# An antibody Fv against a redoxin from Tilletia

The chemical problem at this site is to meet exposed carboxylates, hydroxyl groups and hydrophobic side chains with a single set of antibody loops. Polar groups covered by a binder need new partners to make up for the water they lose, while greasy ones need a close fit. The target is a redoxin domain-containing protein from Tilletia, possibly shown as just one of its domains.

Target sequence: MSAINKLKSAIHPTIKEGSPFSPKPLLKENDPANANVSLENPTQGTIVVLGVPGAFSSTCSNQVPGYIEHAEQLKAKGVQNVYVVAINDVFVTKAWAEKLGADKTGGFVRILADDTGKFTQSLGLDFDATGLLGSHRPKRYAAIVSAGILKKLVVEEDPTQVQFTGAASVLSHL

Starting Fv: VH: EVQLVESGGGLVQPGGSLRLSCAASGFNFKYSAMSWVRQAPGKGLEWVSVIQGRGNANYADSVKGRFTISRHNSKNTLYLQMNSLRAEDTAVYYCARGSNILDVWGQGTTVTVSS VL: DIVMTQSPSFLSASVGDRVTITCRASQGIYIFLAWYQQKPGKAPKLLIYAASKLQSGVPSRFSGSGSGTEFTLTISSLQPEDFATYYCQQYDFDGITTFGQGTKLEIK

Modelled complex:
């Protein structure tokens, strides 16, 4: 990557706490043909959006099950859904959801494909993982969105680590 | 205070087996990834294996198929089962907390593979 | 595997000197690089992670920089306790990691 390309990436502003959460790019779930998921107009309740650097990676596969295990505690705090966003195609994210058991949560934990990367880019939450993973990827972040407003954004300083974006940590902000 | 204490090292013949243990204290072991790193005499550090809190494991190519990392979360203990040992496995073996960033290390246990 | 190459392999310096050690990755690793210090007969100690983040309890004379394939550890004013061997380490999302061969820093 040239220095100019790094500068272009740095001008995509990260979304800020207190701002409307209204990303326009669509996400896919389960089927590439008709599974267009929008988070542009979130419900009046609370959702958690969890960005992860890659489906099936050991760190991501160790993080996400915590949200499944804490589902009742999260619901008790008003969380309607946990949306896990990965820059992979929908076939990969579907297989990953089945492996983790997210598909058995009655829709509470949903694993979504940002196959174009545009959802993540629109939030200013991507980083250049080209040398390791072949593309830009989501940083590891947790966004708590209530009534369409970004109430809390936690971003790991190092995307390979889970220090502040685990389910227990997110619960402490609710 | 966080502590890691390795044990189980010793002298073993080529082709033999040995099991290393690492006793952990002072932190919530079951939520931490754990790693083994080794250092041959007079040589640098070589990563050996990692295990996540939920049991996902990865291995260096040099030990795949011969070494098995495991953990017993209720005993706060990390293990390394080493089979089919070779002379090049001779090293000090360190237990470390973490999967990528290794922020706490034990004192090491010495494994010597010699006829 | 990603190969991590440190330079120099040996460095002789005096107390008070500014010291720079370089680590090169065989392919781009973004900022996923750590630095460790190891004194004789002791386990390594984490100094720097994410290329530039200082680990808690590490003196501010240590600093790290770089991204992609080229990384630097700097000691701004060398102290007697800093004579040691230094290792860089690349890491990833699966806990797979490679260390550089080491740089031994000796008293001049």
């Amino acid at each position: 990557m040239s220095a100019i390309n790094k500068l272009k990436s740095a001008i995509h502003p990260t979304i800020k706490e207190g701002s409307p959460f209204s990303p326009k790019p669509l996400l896919k779930e389960n089927d590439p043909a008709n599974a267009n998921v929008s988070l542009e107009n979130p419900t009046q309740g609370t959702i958690v959006v969890l960005g992860v650097p890659g489906a099936f990676s050991s760190t991501c596969s160790n993080q996400v099950p915590g949200y499944i295990e804490h589902a009742e505690q999260l619901k008790a705090k008003g969380v309607q859904n946990v949306y896990v966003v990965a820059i992979n195609d929908v076939f990969v994210t579907k297989a990953w959801a089945e492996k983790l058991g997210a598909d058995k949560t009655g829709g509470f934990v949903r694993i979504l494909a940002d196959d174009t990367g545009k959802f993540t880019q629109s939030l200013g939450l991507d980083f250049d993982a080209t040398g390791l993973l072949g593309s830009h990827r989501p940083k590891r972040y947790a966004a708590i969105v209530s009534a369409g407003i970004l109430k809390k954004l936690v971003v790991e300083e190092d995307p390979t680590q889970v220090q502040f974006t685990g389910a227990a940590s997110v619960l402490s902000h609710l | 205070e966080v502590q890691l204490v390795e044990s189980g090292g010793g002298l073993v013949q080529p082709g033999g087996s040995l099991r290393l243990s690492c006793a952990a204290s002072g932190f919530n072991f079951k939520y931490s990834a754990m790693s083994w790193v080794r250092q041959a005499p007079g040589k640098g550090l070589e990563w050996v294996s990692v295990i996540q809190g939920r049991g996902n494991a990865n291995y260096a190519d040099s030990v795949k198929g011969r070494f098995t990392i495991s953990r017993h979360n209720s005993k706060n203990t990390l293990y390394l089962q080493m089979n089919s040992l070779r002379a090049e496995d001779t090293a000090v073996y360190y237990c470390a907390r973490g999967s990528n960033i290794l922020d706490v290390w034990g004192q090491g246990t010495t494994v010597t593979v010699s006829s | 595997d990603i190969v991590m190459t440190q330079s120099p392999s040996f460095l002789s310096a005096s107390v008070g000197d500014r010291v720079t050690i370089t680590c090169r990755a065989s392919q781009g690793i973004y900022i996923f690089l750590a630095w460790y210090q190891q004194k004789p007969g002791k386990a390594p100690k984490l100094l720097i992670y994410a290329a530039s983040k200082l680990q808690s309890g590490v003196p501010s004379r240590f600093s790290g920089s770089g991204s992609g394939t080229e990384f630097t550890l700097t000691i701004s004013s060398l102290q007697p306790e800093d004579f040691a061997t230094y290792y860089c380490q690349q890491y990833d999302f699966d806990g797979i990691t490679t260390f550089g061969q080491g740089t031994k820093l000796e008293i001049k």

All structures and binding effects described here are computed predictions, not experimental measurements. Binder residues carry H: for the heavy chain or L: for the light chain, and target residues have no prefix. Numbering runs sequentially along each chain and follows no antibody scheme.

In the starting model, L:Y30, L:F32 and L:F93 cover a hydrophobic patch that includes F127, L132, L133 and P159. L:Y91, H:N100 and H:I101 meet the loop from D158 to Q161. L:D94 reaches S58, while H:Q52 and H:R54 face the helix bearing N62. Each step makes one or more replacements in the template, meaning the best design so far, and is judged against it.

## The light-chain loops

Step 1, L:G28E, is predicted to be tolerated, with no clear change in rank. The glycine in CDR-L1 only grazes G131 and L132, and the glutamate does the same. The added carboxylate finds no partner on the target, and the starting design remains the template.

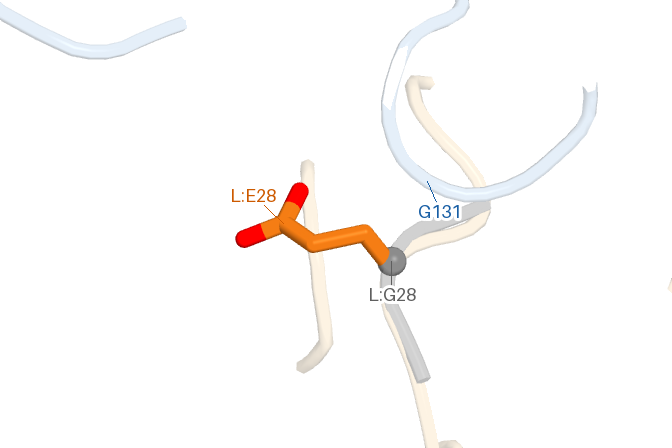
L:G28E near G131, with the old side chain in gray, the new one in orange and the target in blue. These views use one predicted model apiece and draw its polar contacts as dashes; the description keeps to bonds found in a majority of the models.

Step 2, L:A50I, is predicted to strengthen binding. The alanine in CDR-L2 scarcely reaches D158, whereas isoleucine rests against both E157 and D158, and L:F32 gives up its own contact with D158. Acidic residues have methylene groups beneath their charged tips, so a branched hydrocarbon can plausibly fit alongside them while leaving the carboxylates in water. L:I50 enters the template.

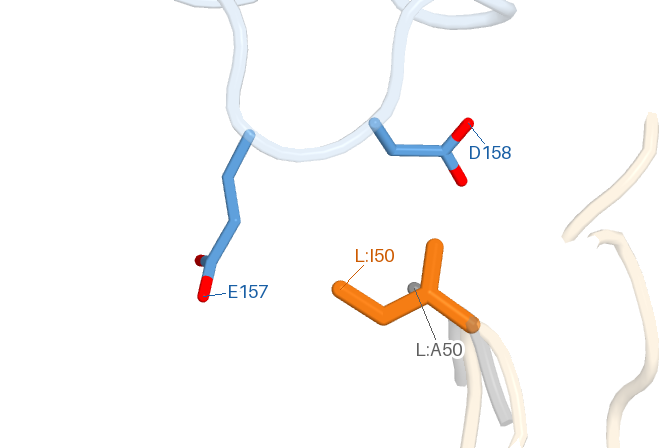
L:A50I beside target E157 and D158.

Step 3, L:I50A+L:D94A, ranks lower. Back at position L:50, alanine touches D158 but loses E157. In CDR-L3, L:A94 gives up the aspartate's close fit against S58 and its hydrogen bond to that residue's backbone. L:F32 regains D158 and L:F93 adds a backbone hydrogen bond with S58, without rescuing the design. Undoing step 2 could account for the decline, so the effect of L:D94A alone is unknown. The template is unchanged.

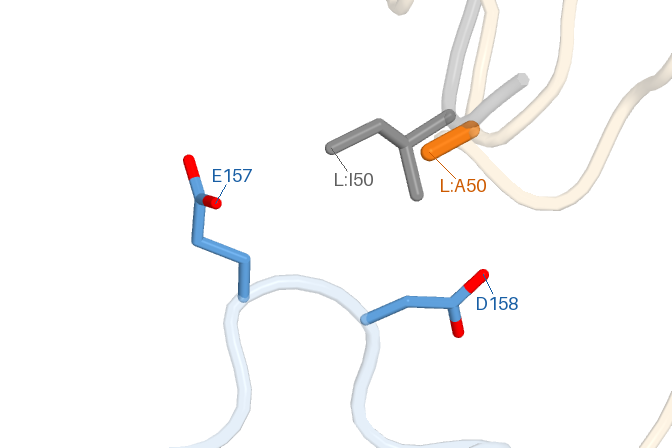
L:I50A, one of the step's replacements, with target E157 and D158.

Step 4, L:Y91L, is predicted to be severely damaging. This CDR-L3 tyrosine hydrogen-bonds to D158 and lies against D158 and T160, while leucine loses all of that and merely brushes L132. The hydrogen bonds from H:N100 to T160 disappear too. The tyrosine probably both satisfies the carboxylate and holds the target loop where the heavy chain can reach it, which a shorter side chain with no hydroxyl cannot do. L:Y91 stays.

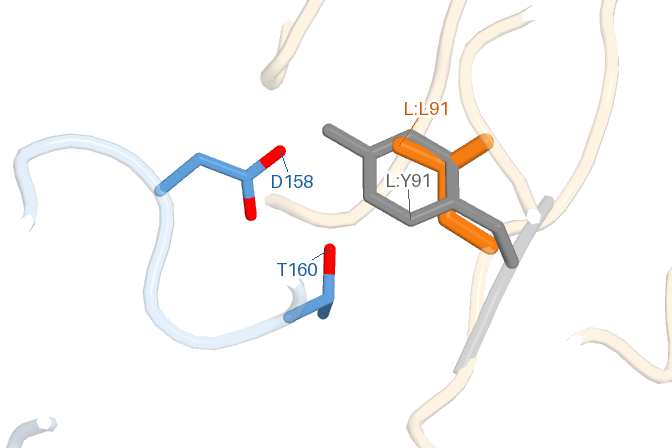
L:Y91L with target D158 and T160.

Step 5, L:Y30H, leaves predicted binding about the same. Tyrosine and histidine both lean on F127 from CDR-L1. A flat ring of either kind seems sufficient here, with no evident need for the tyrosine hydroxyl. The template keeps L:Y30.

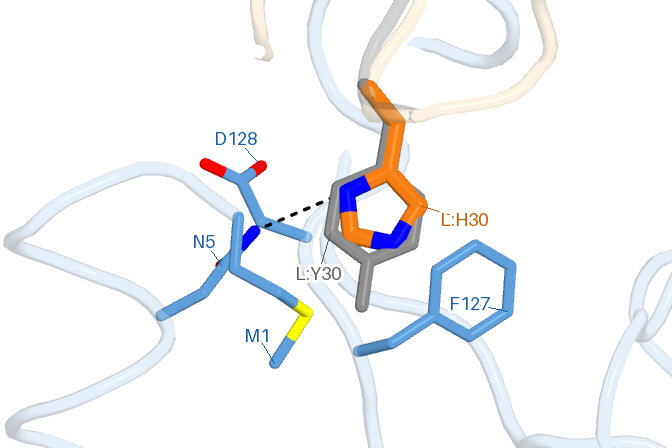
L:Y30H among target M1, N5, F127 and D128.

Step 6, L:I29L, ranks level with the template. Both isomers make only glancing contact with L132, so moving the branch point in this CDR-L1 side chain changes little that the target encounters. The replacement is not carried forward.

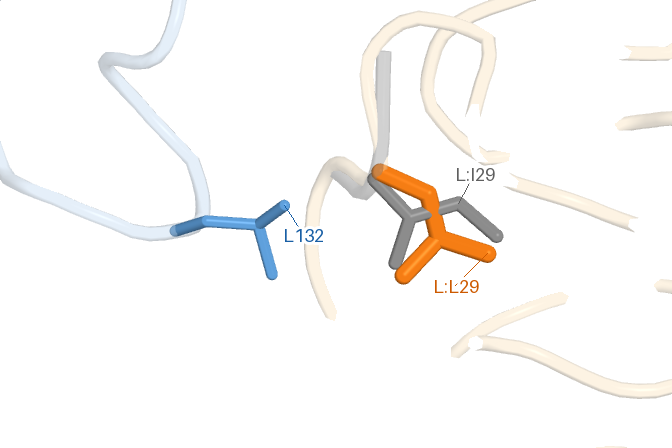
L:I29L near target L132.

## CDR-H2 and the rim of the acidic loop

Step 7, H:I101K+L:Y49M, is predicted to be tolerated but brings no gain. In CDR-H3, lysine loosens the contact that isoleucine makes with Q161. In the light-chain framework, methionine settles against D158, which the tyrosine hardly reaches. A loss and a gain may cancel, or both may be minor, and the pair cannot tell these possibilities apart. Neither replacement is kept.

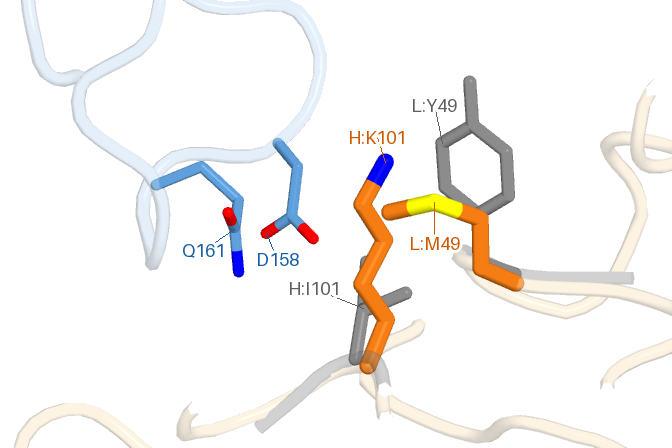
H:I101K+L:Y49M with target D158 and Q161.

Step 8, H:R54M, is predicted to weaken binding. This CDR-H2 arginine exchanges hydrogen bonds with N62, involving the backbone of each residue, lies along N62 and P65, and forms a salt bridge with E69. Methionine preserves only the contact with P65. Farther away, L:F93 loses F127 and L:D94 no longer sits snugly against S58. A long nonpolar chain can imitate the stem of arginine but not its charged, hydrogen-bonding tip, which is the likely reason for the decline. H:R54 remains.

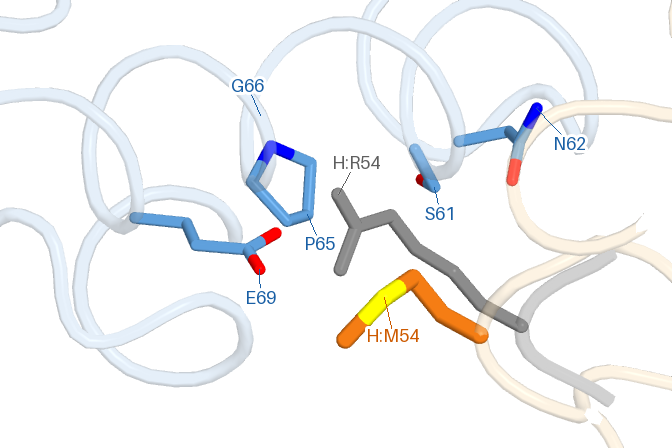
H:R54M facing target S61, N62, P65, G66 and E69.

Step 9, H:G53R, makes no appreciable difference to the rank. Despite its length, the arginine only skims N62, just as the glycine does. L:D94 picks up a hydrogen bond to S58, with no visible benefit. Unlike its neighbor H:R54, this arginine finds no acidic partner, and the template retains glycine.

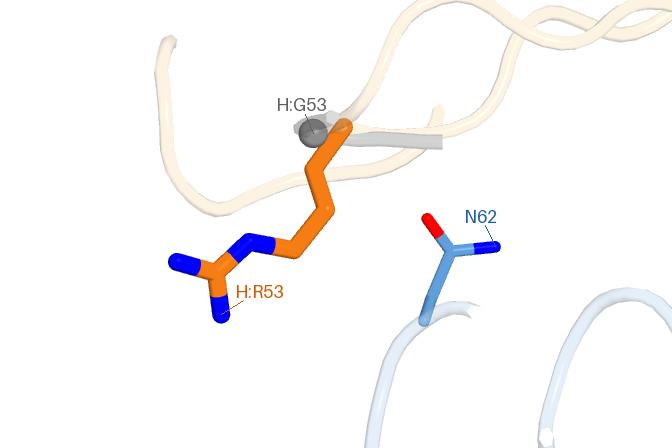
H:G53R near target N62.

Step 10, H:N58R+L:Y49R, is predicted to be neutral. In CDR-H2, H:R58 brushes F56 and S58, little more than the asparagine's slight touch on S58. L:R49 forms a salt bridge with E157, while L:D94 loses its close fit against S58. An exposed ion pair often yields little because both charges are already well hydrated, though the other changes could also mask a benefit. The pair is set aside.

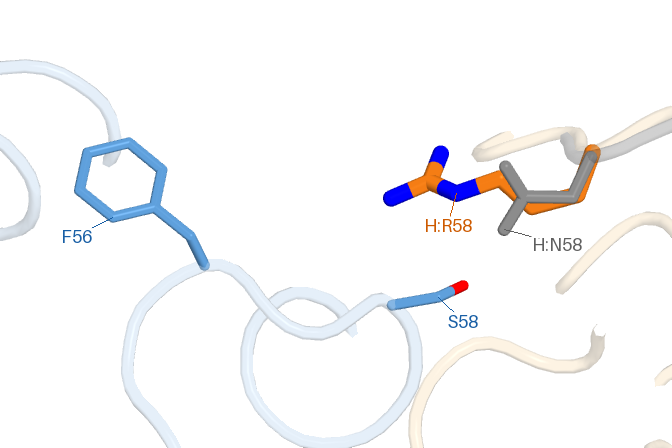
H:N58R, one of the step's replacements, with target F56 and S58.

Step 11, H:R54G+L:I50A, is predicted to diminish binding sharply. Glycine makes no lasting contact with the target, so the arginine's links to N62, P65 and E69 all vanish. Alanine again loses E157 and is left grazing D158. L:F32 returns to D158, and L:D94 trades its close fit against S58 for a hydrogen bond. Steps 2 and 8 suggest that both replacements contribute, although their shares are unknown. The template from step 2 stands.

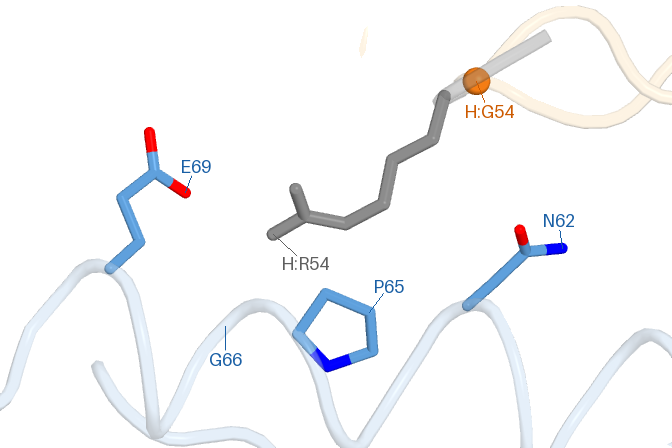
H:R54G, one of the step's replacements, with target N62, P65, G66 and E69.

## The CDR3 loops and the helix bearing N62

Step 12, H:N100S, ranks higher. The CDR-H3 asparagine hydrogen-bonds to both the side chain and the backbone of T160, and serine keeps only the side-chain bond. Elsewhere, H:Q52 gains a hydrogen bond to S58. The smaller residue may let the heavy chain seat more comfortably, but the local contacts alone do not explain the improvement. H:S100 joins L:I50 in the template.

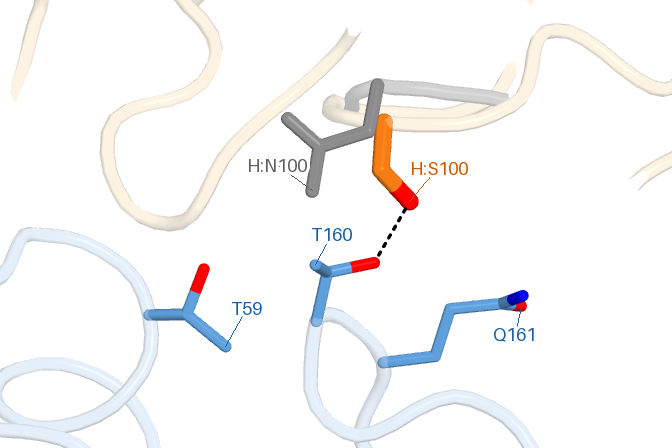
H:N100S with target T59, T160 and Q161.

Step 13, L:D92N+L:D94G, is predicted to be advantageous. At L:92, aspartate and asparagine alike sit at the fringe of T160. L:G94 loses the aspartate's hydrogen bond and close contact with S58, and only lightly touches S58 and T59. The gain therefore has no obvious source in new contacts. Removing negative charge from CDR-L3 may help near the acidic target loop, or glycine may ease the backbone next to L:F93. Neither replacement can be credited alone, and both enter the template.

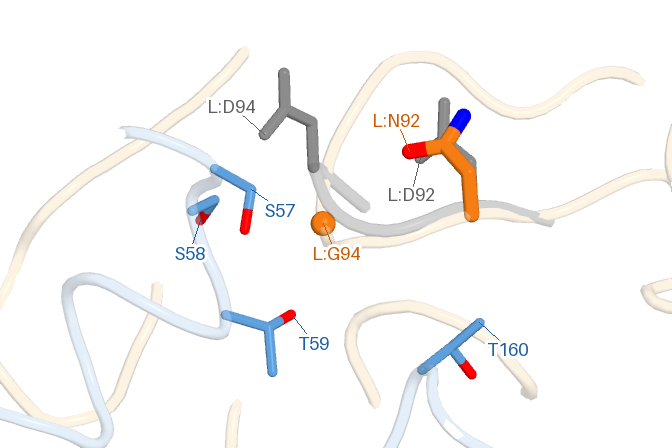
L:D92N+L:D94G with target S57, S58, T59 and T160.

Step 14, H:R54H+L:Y49W, is predicted to diminish binding. Histidine retains a hydrogen bond to N62 but loses the contact with P65 and the salt bridge with E69. The template's hydrogen bond from H:N56 to S58 also goes. Tryptophan rests against D158, where the tyrosine only grazes D158 and Q161. A short, mostly uncharged histidine is the likelier cause, given step 8, but the tryptophan is not tested separately. Neither is adopted.

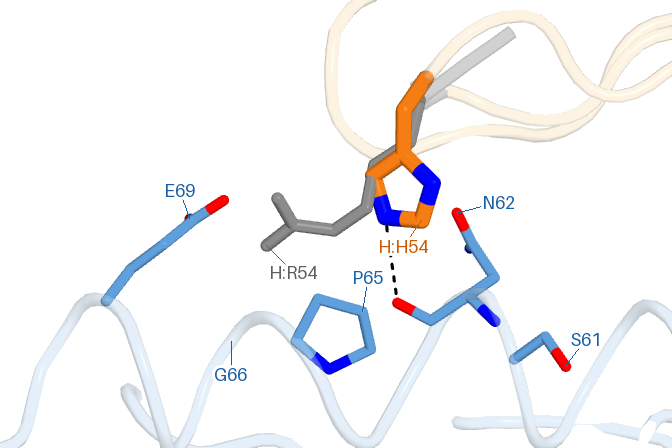
H:R54H, one of the step's replacements, facing target S61, N62, P65, G66 and E69.

## The interface as a whole

The best design is the template from step 13, carrying H:N100S+L:A50I+L:D92N+L:D94G. It ranks far above the starting Fv, and its interface is modelled with confidence.

Final Fv: VH: EVQLVESGGGLVQPGGSLRLSCAASGFNFKYSAMSWVRQAPGKGLEWVSVIQGRGNANYADSVKGRFTISRHNSKNTLYLQMNSLRAEDTAVYYCARGSSILDVWGQGTTVTVSS VL: DIVMTQSPSFLSASVGDRVTITCRASQGIYIFLAWYQQKPGKAPKLLIYIASKLQSGVPSRFSGSGSGTEFTLTISSLQPEDFATYYCQQYNFGGITTFGQGTKLEIK

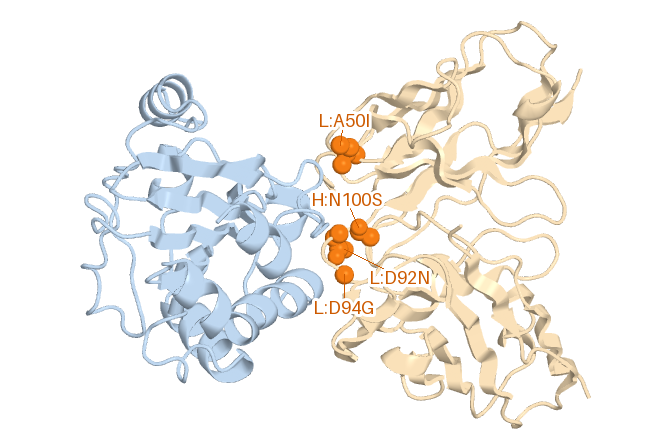
The whole final complex, with the target in pale blue, the binder in pale orange and side chains that differ from the start as orange spheres.

The predictions favor a binder anchored on both the helix bearing N62 and the loop from E157 to Q161. On the helix, they favor arginine at H:54, long enough to lie along P65 and able to engage both N62 and E69. On the loop, they favor tyrosine at L:91 to hydrogen-bond with D158, a branched hydrophobic side chain at L:50 against E157 and D158, and a small hydroxyl-bearing residue at H:100 for T160. In CDR-L3, the uncharged pair L:N92 and L:G94 is preferred to the original aspartates.

The hydrophobic patch stays covered by aromatic rings, with tyrosine or histidine serving at L:30. L:F32 and L:F93 make broad contacts there, and the backbone of L:F93 bonds to S58 and T59. H:Q52 and H:N56 also hydrogen-bond to S58, and L:K53 pairs with E157. Apart from L:30, these positions are never replaced, so their importance is inferred from the model alone.

The predictions argue against giving up the arginine at H:54, trading L:Y91 for an aliphatic residue or shrinking L:I50 to alanine. They also offer no reward for the charges tried at peripheral positions such as L:28 and H:53, where the new side chain finds no partner on the target.